# Minibinder edits against PTS sugar transporter subunit IIB

The target is PTS sugar transporter subunit IIB from Chloroflexota.

Target sequence: MTNRTLKILAVCGSGVVSSSMIVTQIKDILGAHNIKVQTFELMPQMVKSHLERNEADLVVATTKVPGDIDIPIINAVALLSGMGKEQFVEELVTTAKKILDEGNGG

Starting binder sequence: PPGGPPTPDQIEAMRIMMGLMKELREALPKHASLKEADRIIRKYRRKLEKVPNNAGFMALFDNVVENYFKQRRKRQ

Co-folded model of the target and the binder:
């Protein structure tokens, strides 16, 4: 019936307040497209080590993420600033659907 | 998971960031001059520079400013 739960790393360098704000909006946006999401809030420097032990589909970040990250990274600053949110929503939804389609294609 | 409650410095830095974002968001539909945008950016940068341990917030600051100019160019 529905596709699998998408695992998203929510990354802000400015602390938990910023990441909580983007997580709520990410879940709302993808929920409107019937995409179930599990989020993990991380500091940027923790992303690479997290991925060594755990799988994730996508990073959504408001700051640069160090290291060679093999999964897509989407800049989420528009969710905080309110400037360019439509472009962010399009990118998020398109990327999420592509990831889920590729997982089903296997 | 997130750490403990935010420190006074983190609260102050986020307050500064919210001010920057509000003024830039308001400036965007008004087609504010580059001089006016620079005035806003410099005002909030000076405030944030005074907050200890600000590197994460400085990175966010720069991303917000870049986002503003990207959106400004699209409106032309």

Every structure and outcome here is a model prediction, not an experimental result.

## Design 1: L28Y

L28Y in the binder produces far looser predicted binding than the template, meaning the best design so far (here, the starting sequence). L28, in helix 1, rests against target M83. With tyrosine, the binder has no reliable modelled placement, which suggests too little room for the ring. The edit is dropped.

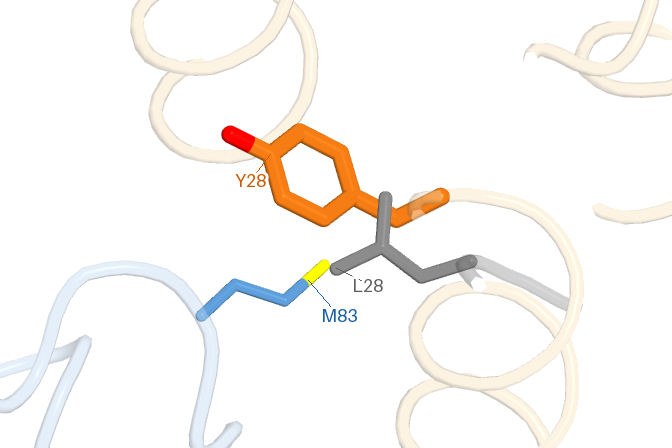
Binder edit L28Y beside target M83, with the old side chain gray, the new one orange and the target blue. Here and below, any dashes link polar atoms that lie close in one sampled model; the text goes by what most predictions agree on, which may be fewer bonds.

## Design 2: M14W and N67E

Summary for M14W with N67E: a predicted setback. In binder helix 1, M14 only grazes target V17 and S18, whereas tryptophan lies against both and reaches target M21 and L80. In helix 3, E67 still meets target V77 but loses the asparagine's M83 contact and its hydrogen bonds to S81 and the M83 backbone. Binder N63 also lets go of target N75 and V77. These losses may outweigh the added packing. Neither edit is kept.

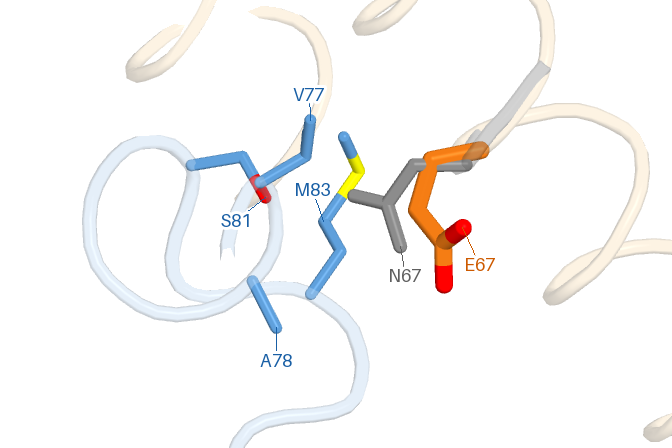
N67E beside target V77, A78, S81 and M83.

## Design 3: F57N and A59D

Computationally, the binder carrying F57N and A59D binds favorably compared with the template. Both sit in helix 3, where F57 leans on target S14 and A59 on target T63. The new N57 only brushes S14, and D59 skims T63 and K64, so packing does not explain the gain. Attraction between the aspartate and target K64 is plausible, but neither edit is tested alone. Both enter the template.

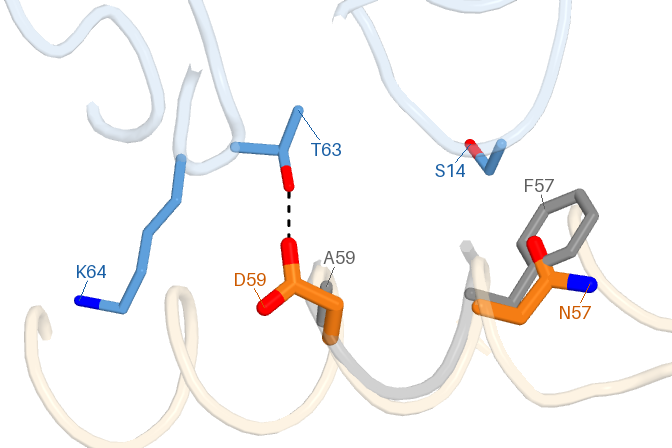
F57N and A59D near target S14, T63 and K64.

## Design 4: L60S

Predicted binding verdict, L60S in the binder: greatly worsened. L60, in helix 3, sits against target L80, and the serine version yields no dependable complex. A small polar side chain probably leaves this hydrophobic site unfilled. The template keeps L60.

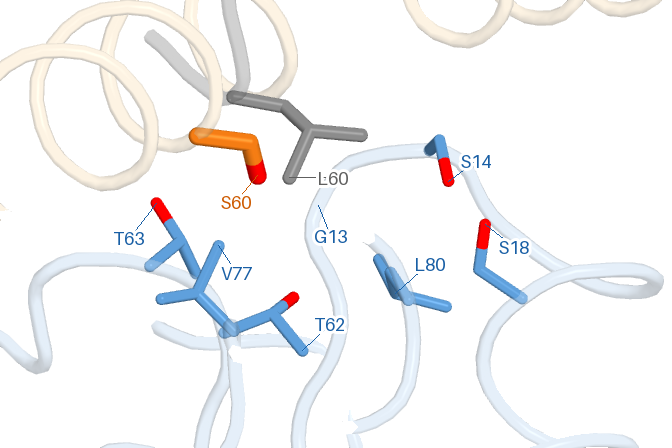
L60S amid target residues including S14, T62, V77 and L80.

## Design 5: P1D and L60K

P1D with L60K vs. the template: much weaker in the model. Binder P1, in the N-terminal loop, hardly reaches target V16, while L60 contacts target L80. The new complex is too uncertain to read. Burying a charge at position 60 is the likelier problem, given that serine also fares badly there. Both edits are discarded.

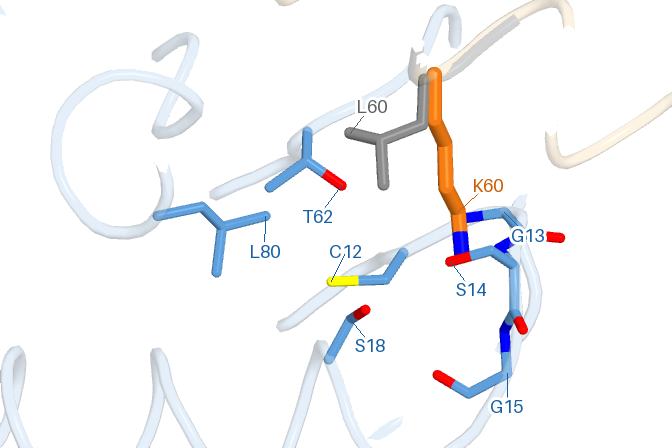
L60K laid onto the earlier design's pose, near target S14, S18, T62 and L80.

## Design 6: P1H and M14W

With P1H and M14W made, recognition of the target is predicted to improve. At the binder's N terminus, H1 gives up proline's faint contact with target V16. In helix 1, M14 meets target V17, whereas W14 covers both V16 and V17. The broad ring plausibly suits these valines, which would point to N67E as the trouble in design 2, although M14W is never isolated. Both edits carry forward.

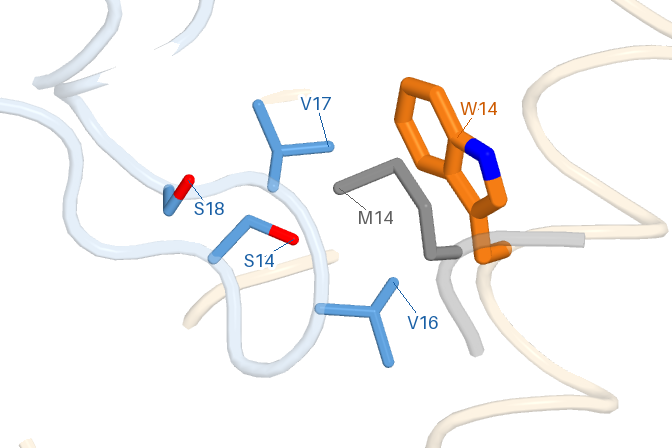
M14W beside target S14, V16, V17 and S18.

## Design 7: D38E

D38E in the binder produces predicted binding about equivalent to the template's. Neither residue at this helix 2 position keeps any contact with the target, so lengthening the side chain at the same charge presumably matters little. D38 stays.

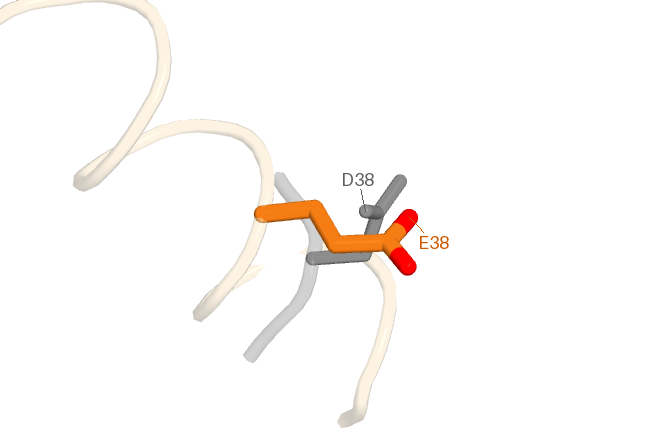
D38E, with no target residue close enough to draw.

## Design 8: P6A and L24V

Summary for P6A with L24V: a large predicted setback. Binder position 6, in the opening loop, has no lasting target contact before or after. In helix 1, V24 touches target M83 as leucine does, but binder R25, L28 and N67 all stop packing against it. The shorter, branched valine may disturb the whole cluster around that methionine, though P6A could contribute. Neither edit is retained.

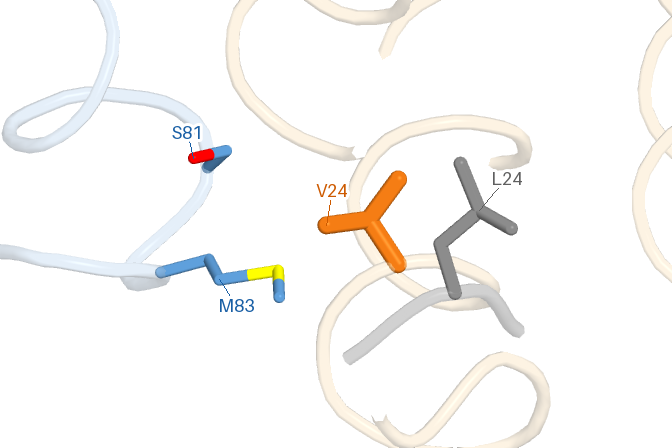
L24V near target S81 and M83.

## Design 9: M17I

Computationally, the binder carrying M17I binds better than the template. Neither methionine nor isoleucine at this helix 1 position steadily engages the target, so the contacts leave the gain unexplained. M17I joins the template.

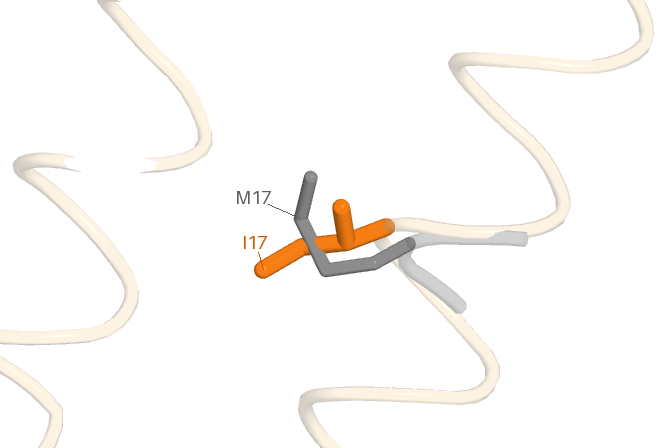
M17I, with no target residue near enough to show.

## Design 10: N67D and Q71N

Predicted binding verdict, N67D and Q71N in the binder: worsened. In helix 3, D67 retains target V77 and the S81 hydrogen bond, but neither packs against M83 nor bonds to its backbone. Aspartate, like glutamate in design 2, lacks the amide's hydrogen-bond donor, which may explain this. Binder N71 stays on target M83 and adds a bond to its backbone, but loses G84.

Elsewhere, binder P6, W14 and N57 gain contacts with target V17, L80 and S14, respectively, while binder Q10 leaves target G15 and W14 leaves V16. The template is unchanged.

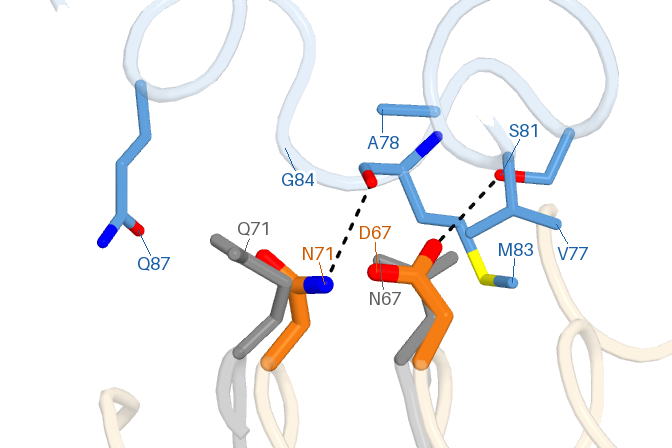
N67D and Q71N near target V77, S81, M83 and G84.

## Design 11: R25Y

R25Y vs. the template: far weaker, as modelled. Binder R25, in helix 1, hydrogen-bonds to the backbone of target S81 and lies along G82 and M83. The tyrosine version cannot be placed with confidence, and a rigid ring probably cannot reproduce arginine's flexible reach. R25 stays.

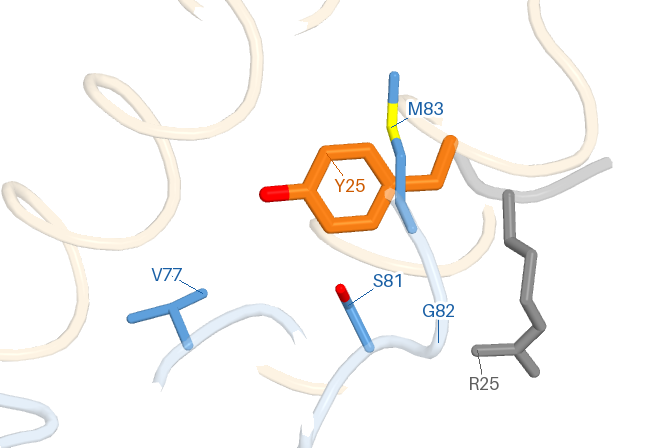
R25Y beside target V77, S81, G82 and M83.

## Design 12: L24W and D59R

With L24W and D59R made, recognition of the target is expected to deteriorate sharply. In the template, L24 contacts target M83, and D59 rests on target T63 and K64. No trustworthy complex emerges after the edits. Tryptophan may crowd the methionine, arginine may repel the lysine, or both. Neither is kept.

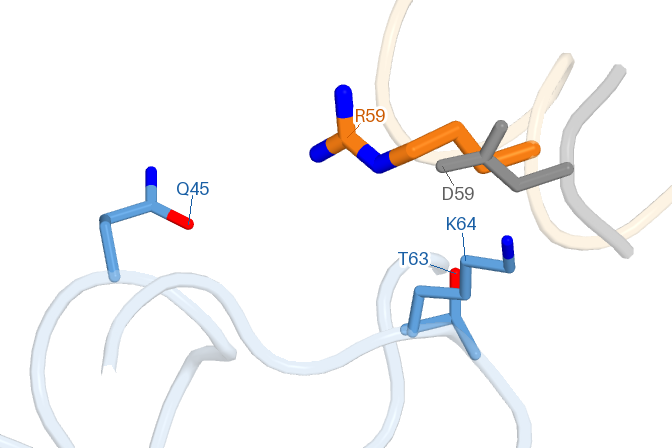
D59R near target Q45, T63 and K64.

## Design 13: N63E

N63E in the binder produces looser predicted binding than the template. In helix 3, N63 hydrogen-bonds to target N75 and the T62 backbone, and touches V77. Glutamate keeps N75 and V77, adding a T63 contact and a salt bridge to K64, but the backbone bond disappears. Binder Q10 also loses target G15. The salt bridge apparently does not repay these losses, and N63 stays.

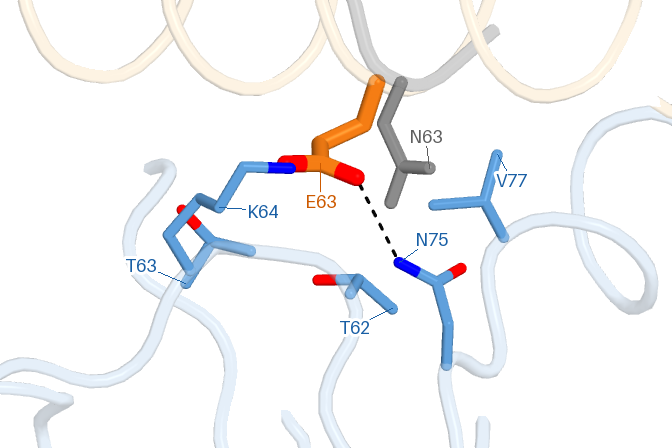
N63E among target T62, T63, K64, N75 and V77.

## Design 14: Q71M and K74M

Summary for Q71M with K74M: a neutral change in predicted binding. In binder helix 3, M71 preserves glutamine's contacts with target M83 and G84 and adds Q87. M74 settles against target Q87, which lysine only skims. Extra packing here seems to bring little, and the template stands.

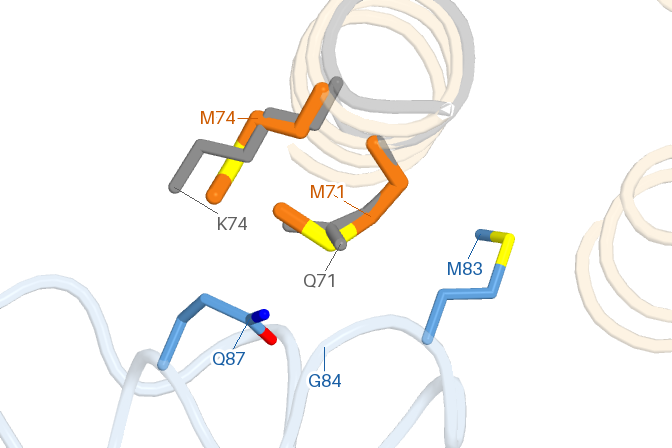
Q71M and K74M beside target M83, G84 and Q87.

## Design 15: L28I and D59E

Computationally, the binder carrying L28I and D59E binds unfavorably compared with the template. Binder I28 still meets target M83. E59 keeps target T63 and trades packing against K64 for a hydrogen bond to its backbone. Meanwhile binder N63 loses its bond to target N75 and its V77 contact, a possible cause that cannot be assigned to either edit. Both are dropped.

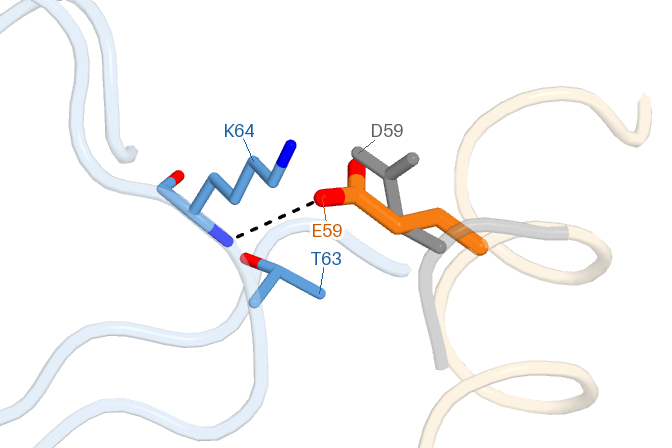
D59E beside target T63 and K64.

## Design 16: D59K and K74A

Predicted binding verdict, D59K and K74A in the binder: greatly worsened. Unlike aspartate, K59 only grazes target T63 and misses K64, while A74 loses a faint contact with target Q87. Binder W14 shifts from target V16 to L80, binder N57 gains packing with target S14, and binder Q10 leaves target G15. Repulsion from target K64 would fit design 12 too, though K74A may contribute. Neither edit carries forward.

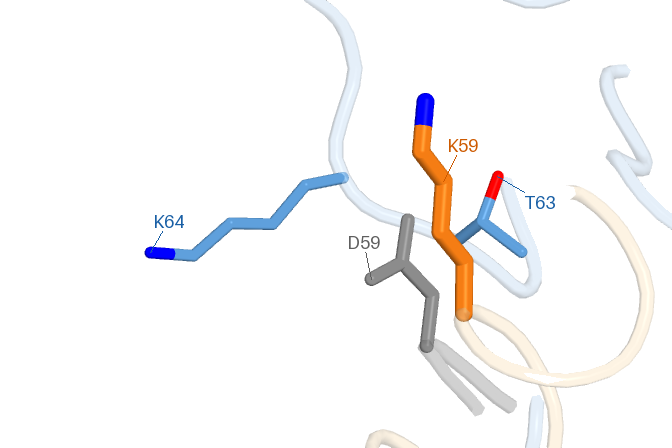
D59K beside target T63 and K64.

## Design 17: L24M and L60A

L24M with L60A vs. the template: much weaker predicted binding. Binder L24 contacts target M83, and L60 nestles among target S14, V17 and L80. The edited binder has no reliable placement. Alanine probably leaves a cavity, consistent with the other losses of L60, but L24M may share the blame. Both edits are discarded.

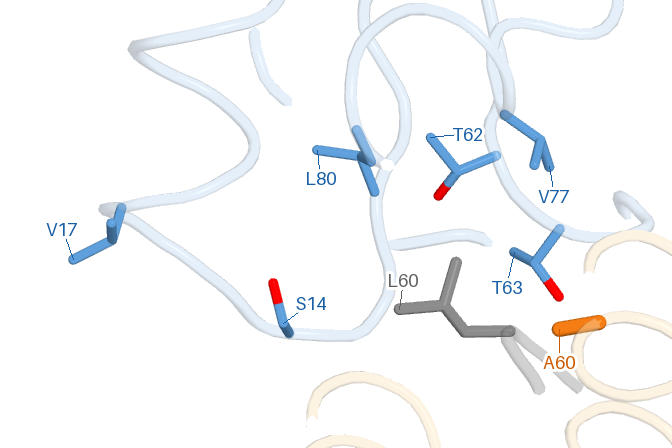
L60A amid target residues including S14, V17, V77 and L80.

## Final design: P1H, M14W, M17I, F57N and A59D

Design 9 is the best overall, with far better predicted binding than the start and a confidently modelled interface.

Final binder sequence: HPGGPPTPDQIEAWRIIMGLMKELREALPKHASLKEADRIIRKYRRKLEKVPNNAGNMDLFDNVVENYFKQRRKRQ

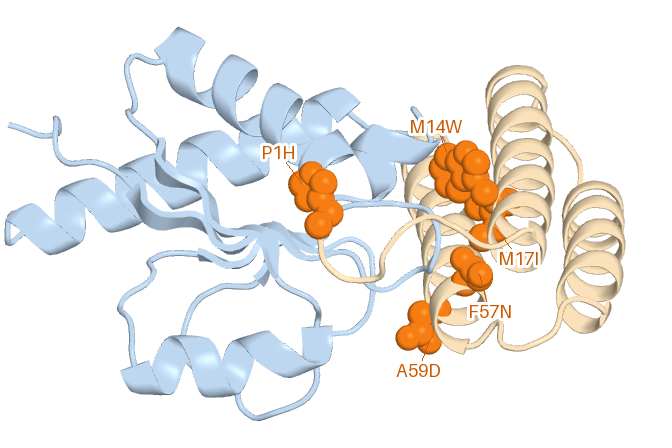
The whole final complex, with the target pale blue, the binder pale orange and side chains that differ from the start as orange spheres.

## What this target wants from a binder

The predictions favor a close hydrophobic fit around target M83 and L80. Binder L24, L28, Y68 and Q71 surround the methionine, while binder M21 and L60 meet the leucine. Leucine is the best-supported residue at binder positions 24, 28 and 60. A large aromatic at position 14 appears to suit target V16, V17 and M21, and isoleucine is favored at position 17 despite making no steady contact.

Polar side chains that bond to the target backbone are also favored: binder R25 to target S81, N63 to T62, and N67 to M83. These two asparagines also bond to target N75 and S81, respectively. Binder N57 and D59 are supported as a pair, with N57 bonding to the target G15 backbone in the final model and D59 lying against target T63 and K64.

The models disfavor tyrosine at binder position 25 or 28, serine at 60 and glutamate at 63. Paired edits also caution against replacing L24, putting lysine or alanine at 60, placing an acid at 67, or bringing a positive charge to 59.